Point mutations in a nanobody against a DSBA-like thioredoxin domain-containing protein

The target is a DSBA-like thioredoxin domain-containing protein from Actinomycetes.

Target sequence: MPAPGPRTAADIMRVEFVFDFPCVWSYFTFHRLQHSLARYRAAGGTAELIFRPFQLAPEASGTGEPKRDVLRRSFGDDTDDAIAGIESLAEADGLQFRHTNAVWSNTFDAHRLTHLAQAQGHGERIVERLFRAHHTDELNIADPAVLRRLAEATGVRWQIVRDATVRAELRSVQREGLRSIPALRFDGGEWVIGAQSEMALHAALTGITGSAA

Starting nanobody (numbered sequentially, like the target): QVQLVESGGGLVQAGGSLTLSCVASGRTESTAVIGWFRQAPGKEREFVAAIFLELGITNYADSVKGRFTISRDDAKNTVYLQMNSLKPEETAVYYCAALFDDYPVNYPERYDYWGQGTQVTVSS

Folding the sequences together gives this model.
Amino acid sequence: MPAPGPRTAADIMRVEFVFDFPCVWSYFTFHRLQHSLARYRAAGGTAELIFRPFQLAPEASGTGEPKRDVLRRSFGDDTDDAIAGIESLAEADGLQFRHTNAVWSNTFDAHRLTHLAQAQGHGERIVERLFRAHHTDELNIADPAVLRRLAEATGVRWQIVRDATVRAELRSVQREGLRSIPALRFDGGEWVIGAQSEMALHAALTGITGSAA
Amino acid sequence: QVQLVESGGGLVQAGGSLTLSCVASGRTESTAVIGWFRQAPGKEREFVAAIFLELGITNYADSVKGRFTISRDDAKNTVYLQMNSLKPEETAVYYCAALFDDYPVNYPERYDYWGQGTQVTVSS
């Protein structure tokens, strides 16, 4: 089955990705999407990944709290088993999670940095680093010093992005009616909700939407 | 995206047992959690139990630990709630619900899809 031909500059596949940084399923989907995009681009495809913000916990503090304490609200006495299970799922995907000491904090400013970075062509890089900062590096991604260091490490020039800009992006996502993440939309099609396999993501990029396989 | 249908409710004497079923259909492959909730007349929906489908890990409200068991049959896309040693105060409409992300499972407002509910009545 031949791969689709390369897209021209006017024929760019646009992929909207609605996500939040503490969400495991967002990170699994992003990681798999990066692999699918690499294959697609190597075959001559052109795609733009557009990051749109969602906040699982808009009331979370900037100083944060241990992720373990937040997970205990869901898993109770099974929290350590749940952490181990989630870390095992990540390992199967080629990711190393360290959730015991991870920091659960407000993600508004991480989404602000993502907005800034994607305006400079660094969206995919900054999002990967922010996911890793939270899930692996035990860093507080609400901490301005952390965000500044990640911007510098990825070549993002630090500039002011107004609160209103980020809030408008958040409201825009809310108007779509989405309650869960991750959510993906390919070239303005239907929203696909929840974590997706690498095979499903590649099919969506190539325009083979499952009916022809 | 997902449809959920509960069944198995009915009238049971205190101390008795019931098994509820939640059959899922539609785009079920992305569902992360199936939760059970209950609502007695005039009360808020109350968390009962949840199962994390990929992990197989279960979570129970303190009031039902040791008496209720959540399990699943993937071939039938069905999640079960076995309820033993039922008490009259557990009379309620029982709902199953689907959640697509990993934040706290005991908040009903975060669940995307809900069944229509099944009545459980526990007589004295």

All structures and binding effects here are computer predictions, not measurements.

1. The first candidate is Arg110Glu, in the nanobody's CDR3, where the arginine hydrogen-bonds to the backbone of target Arg179. Predicted affinity falls sharply, so the starting design remains the parent. No reliable pose emerges. Glutamate is shorter and oppositely charged, and probably cannot replace arginine as a hydrogen-bond donor to the backbone.

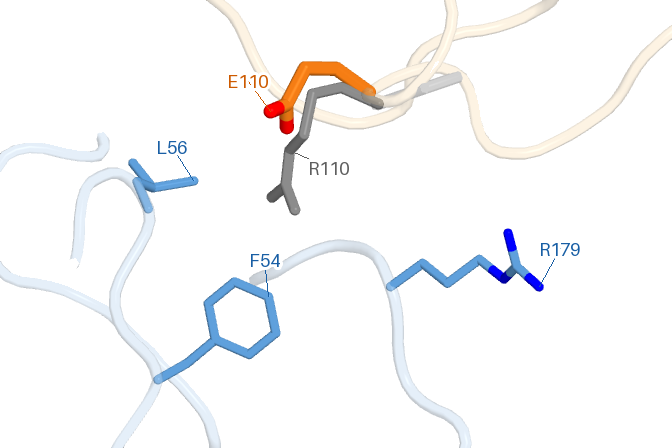
Arg110Glu overlaid on the parent's pose near target Phe54, Leu56 and Arg179, with the old side chain gray, the new one orange and target residues blue. The close-ups each come from a single predicted structure, whose polar contacts are dashed; the text goes by what most predictions agree on, which may be fewer bonds.

2. Asp112Tyr replaces a CDR3 aspartate that hydrogen-bonds to target Ser180. Predicted affinity is essentially unchanged, and the parent stays. The tyrosine lies against target Arg179, Ser180 and Ile193 and makes a backbone hydrogen bond with Arg179, while the nanobody's Gln1 loses its bond to the Ile193 backbone. Added packing may roughly offset the lost polar contacts.

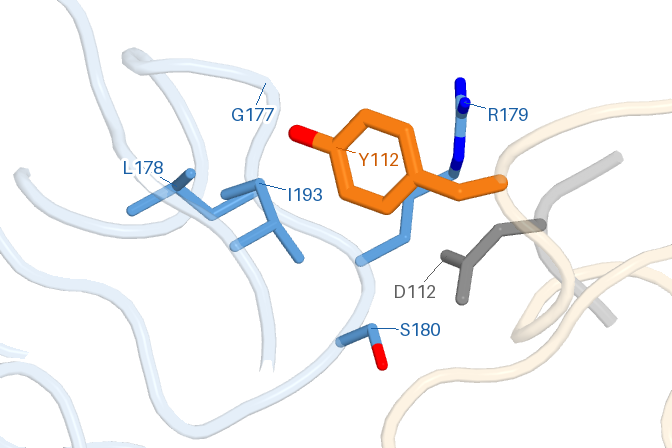
Asp112Tyr with target Gly177, Leu178, Arg179, Ser180 and Ile193.

3. Ala32Gly removes a CDR1 methyl group that rests on target Trp25. This candidate is predicted to bind more weakly and is dropped. Glycine makes no lasting contact, and the nanobody also loses the Gln1 bond to target Ile193 and the Ser30 packing on target Gly194. A small side chain probably helps seat the loop against the tryptophan.

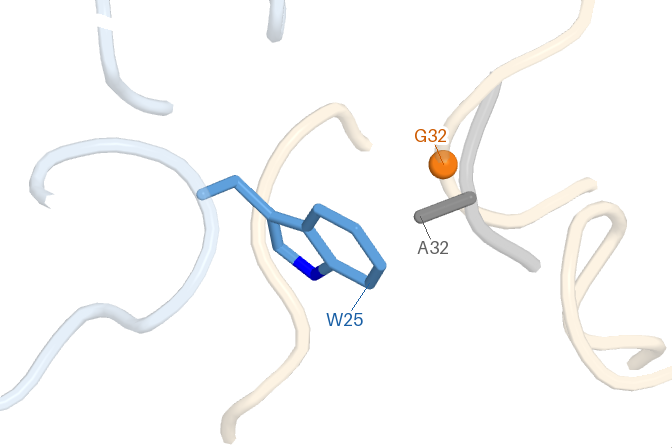
Ala32Gly beside target Trp25.

4. Val105Leu lengthens a CDR3 side chain that sits against target Ser74. It scores far below the parent and is discarded. With no dependable pose, the cause is uncertain, but the site may suit compact, beta-branched valine better than a longer side chain.

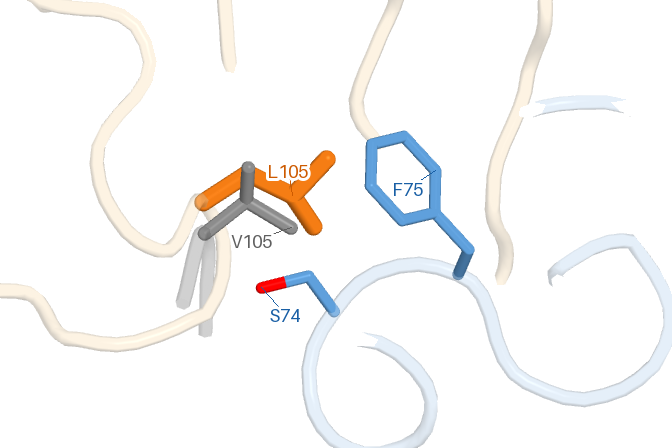
Val105Leu overlaid on the parent's pose, with target Ser74 and Phe75.

5. In CDR2, Ile57Leu changes a residue that packs against target Asp78, Asp81 and Ala82. Predicted affinity rises, and this becomes the parent. Leucine keeps Asp78 and Ala82 and trades Asp81 for Phe75, suggesting that branching farther from the backbone helps it reach the aromatic ring. CDR3 contacts shift too: Asp101 now meets target Ser180 and Ile181, Asp102 hydrogen-bonds to target Trp25, and Val105 comes off target Ser74.

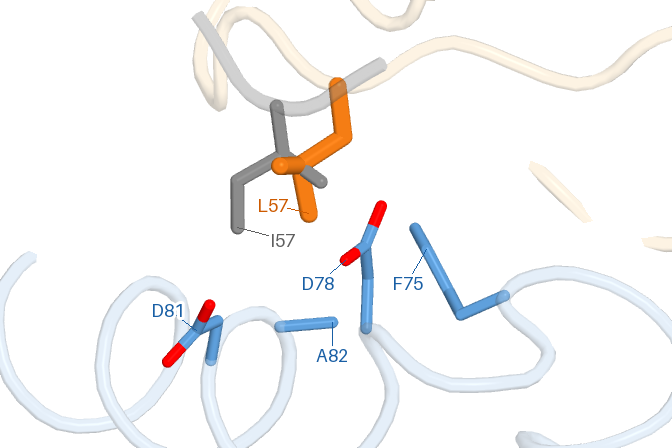
Ile57Leu among target Phe75, Asp78, Asp81 and Ala82.

6. Tyr107Arg alters a CDR3 residue with no persistent target contact. The candidate scores above the parent, so the mutation is carried forward alongside Leu57. Arginine makes no persistent contact either, and the contacts leave the gain unexplained.

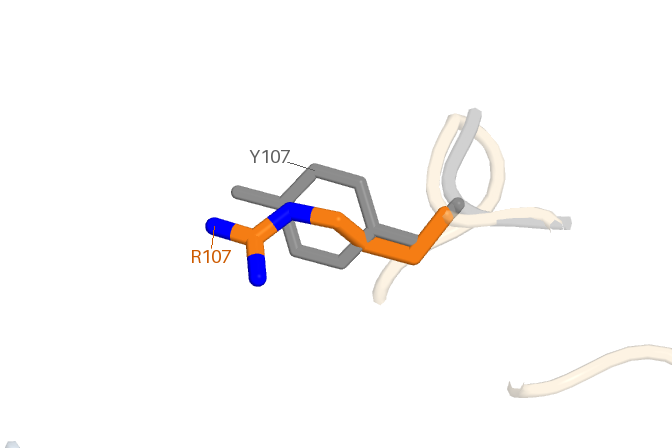
Tyr107Arg, with no target residue near enough to draw.

7. Leu57Val shortens the CDR2 side chain lying on target Phe75, Asp78 and Ala82. Predicted affinity falls steeply, and leucine stays. Valine retains only Ala82, and a new contact between the nanobody's Glu54 and target Leu89 does not compensate. Being hydrophobic seems insufficient here without the length to span the patch.

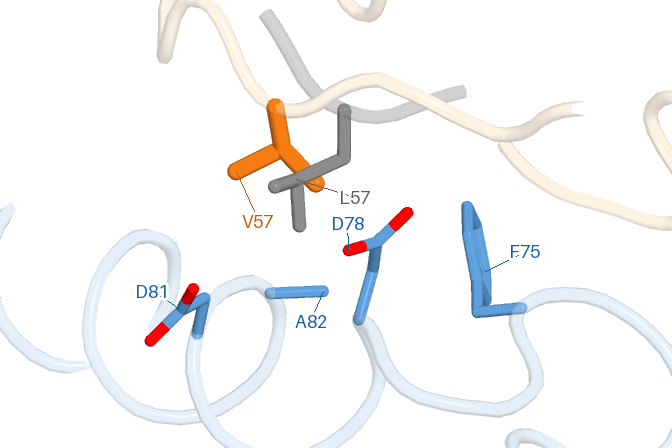
Leu57Val with target Phe75, Asp78, Asp81 and Ala82.

8. Phe100Leu takes away a CDR3 ring that covers target Ile193 and Gly194. The candidate is predicted to bind much more weakly and is not kept. It has no trustworthy pose. Glycine leaves the target's backbone exposed, and a flat ring plausibly covers that surface better than a branched aliphatic group.

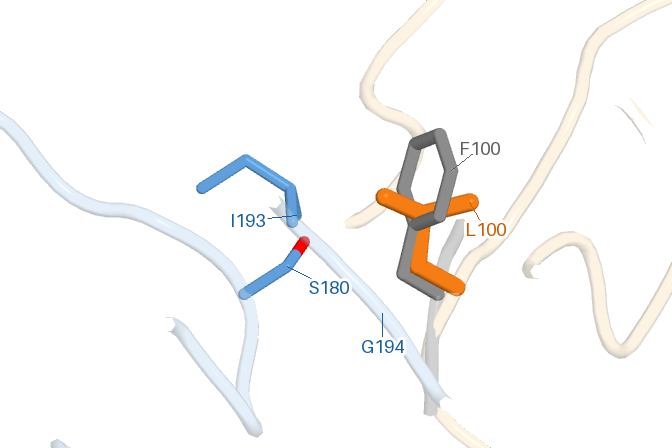
Phe100Leu with target Ser180, Ile193 and Gly194.

9. Asn106Asp puts a negative charge on a CDR3 residue that has no regular contact with the target. Predicted affinity rises, making this the new parent. The aspartate just grazes target Arg73, and the nanobody's Phe52 gains packing on target Ser74. Attraction to the arginine is a reasonable explanation, since the side chain's shape hardly changes, though direct contact is marginal at this stage.

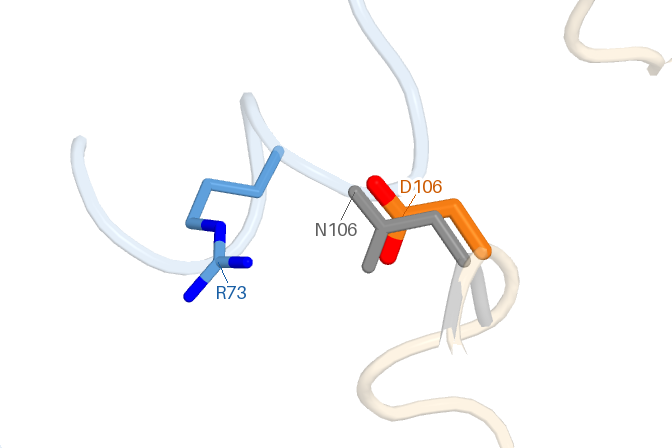
Asn106Asp near target Arg73.

10. Thr58Lys changes a CDR2 residue that only brushes target Asp78. It scores below the parent, which is retained. Lysine skims target Phe75 and Asp78 without forming a salt bridge. Elsewhere, the nanobody's Arg110 gains a backbone hydrogen bond with target Ser180, and Gln1 loses its bond to target Ile193. These changes offer no clear cause, but a nearby acid evidently does not guarantee that an added positive charge will help.

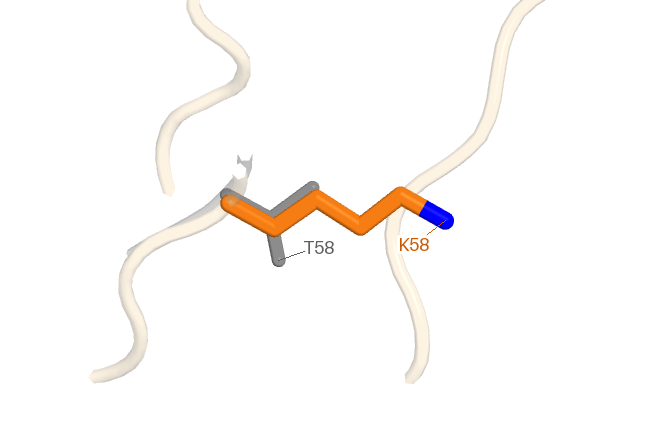
Thr58Lys, with no target residue close enough to show.

11. Arg110Lys keeps the charge of the CDR3 residue that bonds to the target's Arg179 backbone and now also packs on its Ser180. Predicted affinity falls a long way, so arginine stays. Lysine makes only glancing contact with target Leu56 and Ser180. The nanobody also loses the Asp101 packing on target Ile181 and the Asp102 bond to target Trp25. Taken with the glutamate result, this suggests that the site needs the reach and hydrogen-bonding geometry of the guanidinium group, which charge alone cannot supply.

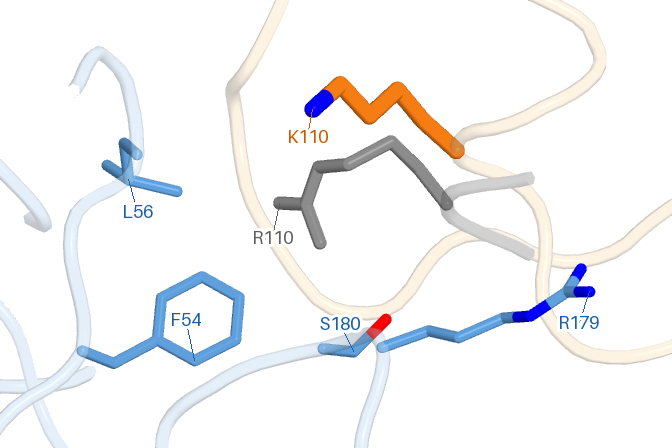
Arg110Lys with target Phe54, Leu56, Arg179 and Ser180.

12. Tyr111Glu replaces a CDR3 tyrosine at the fringe of target Arg179. The candidate scores far below the parent and is set aside. No convincing pose is found, although an acid beside an arginine might look attractive. So light a contact hardly explains the loss, and the ring may instead support the nanobody's own loop structure.

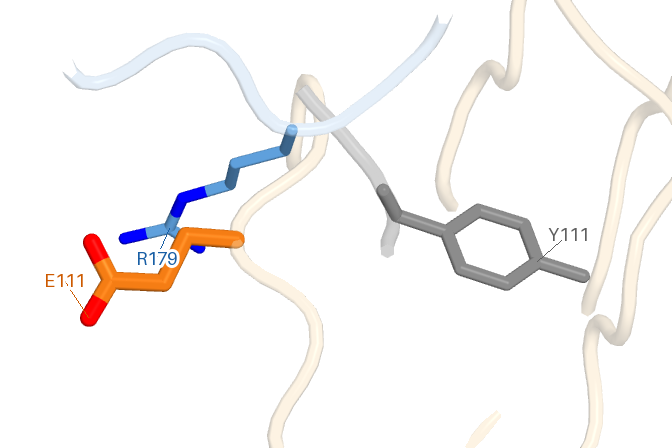
Tyr111Glu overlaid on the parent's pose, near target Arg179.

13. Phe52Ile swaps out a CDR2 ring that rests against target Ser74 and Phe75. Much weaker binding is predicted, and phenylalanine stays. Isoleucine holds only Phe75, while the nanobody's Leu55 loses target Ala82 and its Leu57 loses target Asp78. The ring probably both covers the target surface and props up its CDR2 neighbors.

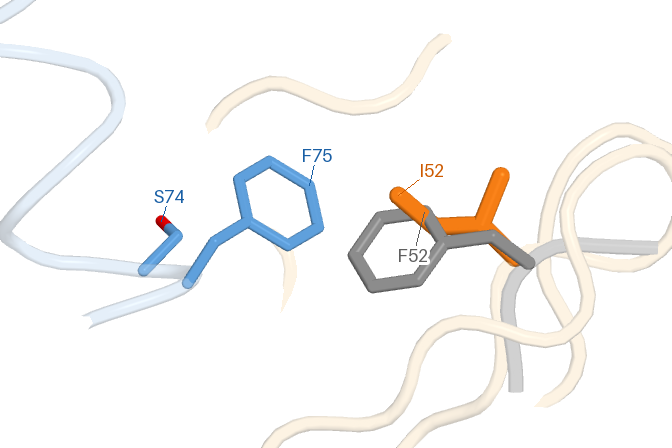
Phe52Ile against target Ser74 and Phe75.

14. Leu57Arg introduces a charge where the CDR2 leucine now contacts target Phe75, Asp78, Asp81 and Ala82. Predicted affinity falls, leaving the parent in place. Arginine packs on both aspartates and forms a salt bridge with Asp81, but gives up Phe75 and Ala82. The nanobody's Gln1 bond to target Ile193 also disappears. An exposed ion pair seems worth less here than nonpolar packing, consistent with leucine being the only residue tried that reaches Phe75.

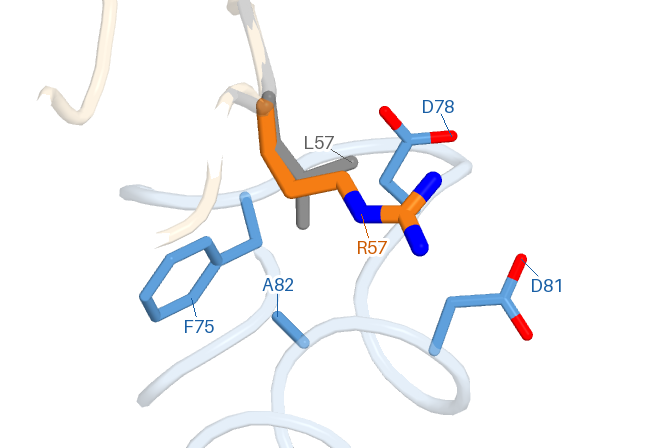
Leu57Arg with target Phe75, Asp78, Asp81 and Ala82.

15. Asn59Ser shortens a CDR2 residue that hydrogen-bonds to the backbone of target Arg73 and Ser74. This one scores well below the parent and is dropped. Serine still bonds to Ser74 and packs against it, but misses Arg73. The nanobody's Gln1, Phe52 and Leu55 also lose contacts with target Ile193, Ser74 and Ala82, respectively. The longer amide probably bridges this stretch of backbone in a way a hydroxyl cannot.

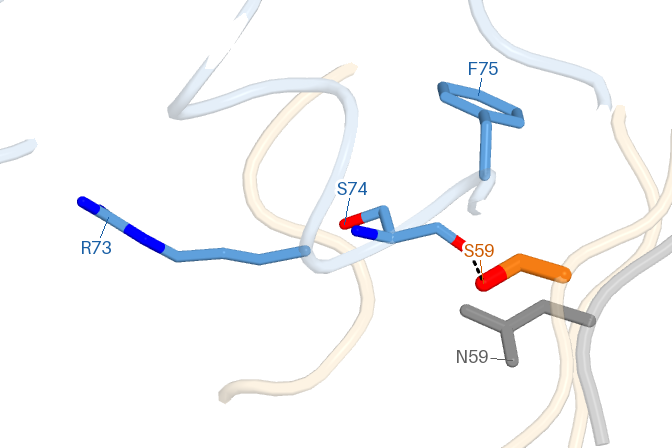
Asn59Ser beside target Arg73, Ser74 and Phe75.

16. Arg107Asp reverses the charge of a CDR3 residue that, in the current parent, lies near the likewise positive target Arg73. The candidate is predicted to bind more tightly and becomes the parent. Aspartate has no stable contact itself, but the nanobody's Phe100 gains a backbone hydrogen bond with target Ser180, Glu109 gains one with target Arg179, and Asp112 packs on that arginine. Relief of repulsion may let the loop settle. Charge cannot be the whole story, however, because arginine earlier scored above neutral tyrosine here.

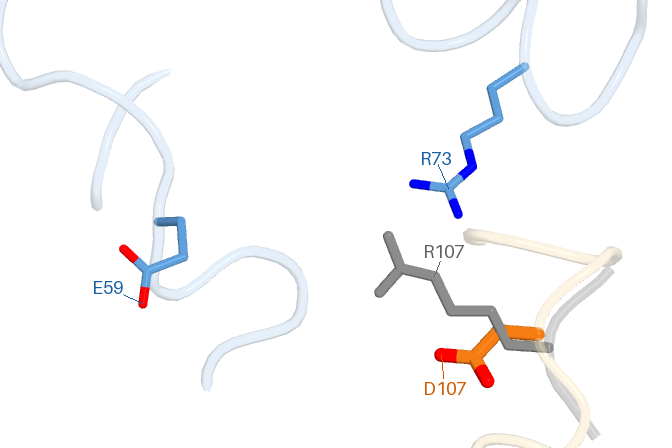
Arg107Asp with target Glu59 and Arg73.

17. Val105Gln puts a longer, polar side chain in place of the CDR3 valine, which is back against target Ser74 in this parent. Predicted affinity falls heavily, and valine is kept. Glutamine still touches Ser74, but other contacts rearrange. The nanobody's Leu55 leaves target Phe75 and Ile86, and its Asp101 leaves target Ser180. Meanwhile its Phe52 picks up target Trp25 and Ile86, and its Ser30 bonds to the target's Ile193 backbone. As with leucine, a longer side chain seems to disturb the fit.

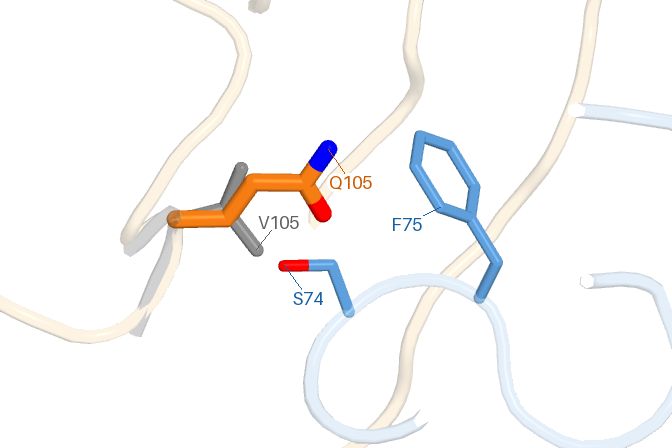
Val105Gln with target Ser74 and Phe75.

18. Ala32Ser adds a hydroxyl to the CDR1 residue resting on target Trp25. It scores about level with the parent, which is retained. Serine touches the tryptophan only lightly. Given the loss with glycine, the position appears to benefit from a small side chain while tolerating some polarity.

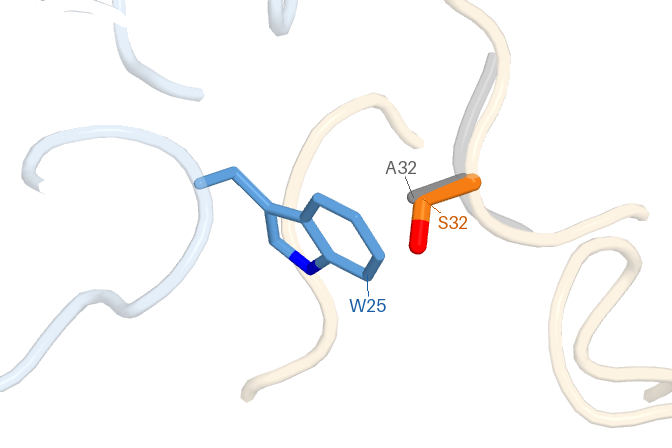
Ala32Ser next to target Trp25.

The best design overall is candidate 16, which carries Ile57Leu + Asn106Asp + Tyr107Asp relative to the start. It scores far above the starting nanobody, and its interface is predicted with confidence.

Final sequence: QVQLVESGGGLVQAGGSLTLSCVASGRTESTAVIGWFRQAPGKEREFVAAIFLELGLTNYADSVKGRFTISRDDAKNTVYLQMNSLKPEETAVYYCAALFDDYPVDDPERYDYWGQGTQVTVSS

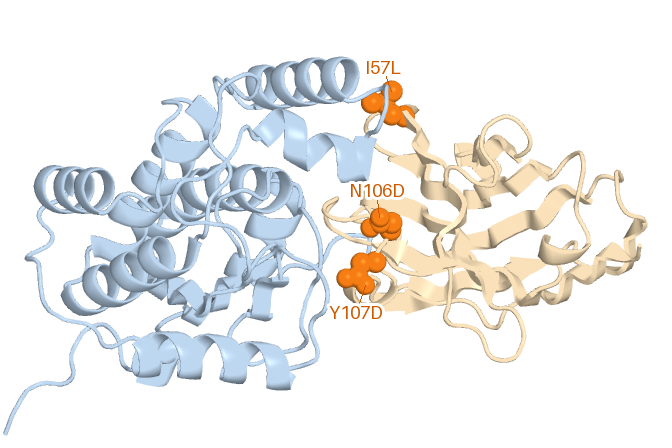
The final complex, with the target pale blue, the nanobody pale orange and the side chains that differ from the start as orange spheres.

On the target's helical surface from Ser74 to Ile86, the predictions favor closely fitted nonpolar side chains: an aromatic ring at nanobody position 52, leucine at 57 and compact valine at 105. Leu55 adds to this patch, though it is never varied. Asparagine at 59 holds the backbone of target Arg73 and Ser74, and a small alanine or serine at 32 suits target Trp25.

At the target's loops, the predictions favor phenylalanine at nanobody position 100, over Ile193 and Gly194, and arginine at 110, against the Arg179 backbone. Tyrosine at 111 is best left alone despite its light contact, whereas 112 accepts aspartate or tyrosine. Aspartates are preferred at 106 and 107, near target Arg73. In the final model, the nanobody's Asp106 forms a salt bridge with that arginine, and its Glu109 forms one with target Arg179.

The changes to avoid, by these predictions, are shortening the side chains at nanobody positions 32, 57 or 59, removing the rings at 52, 100 or 111, lengthening 105, and replacing Arg110, even with lysine. Positive charges at 57 or 58 are also disfavored despite the target's nearby aspartates.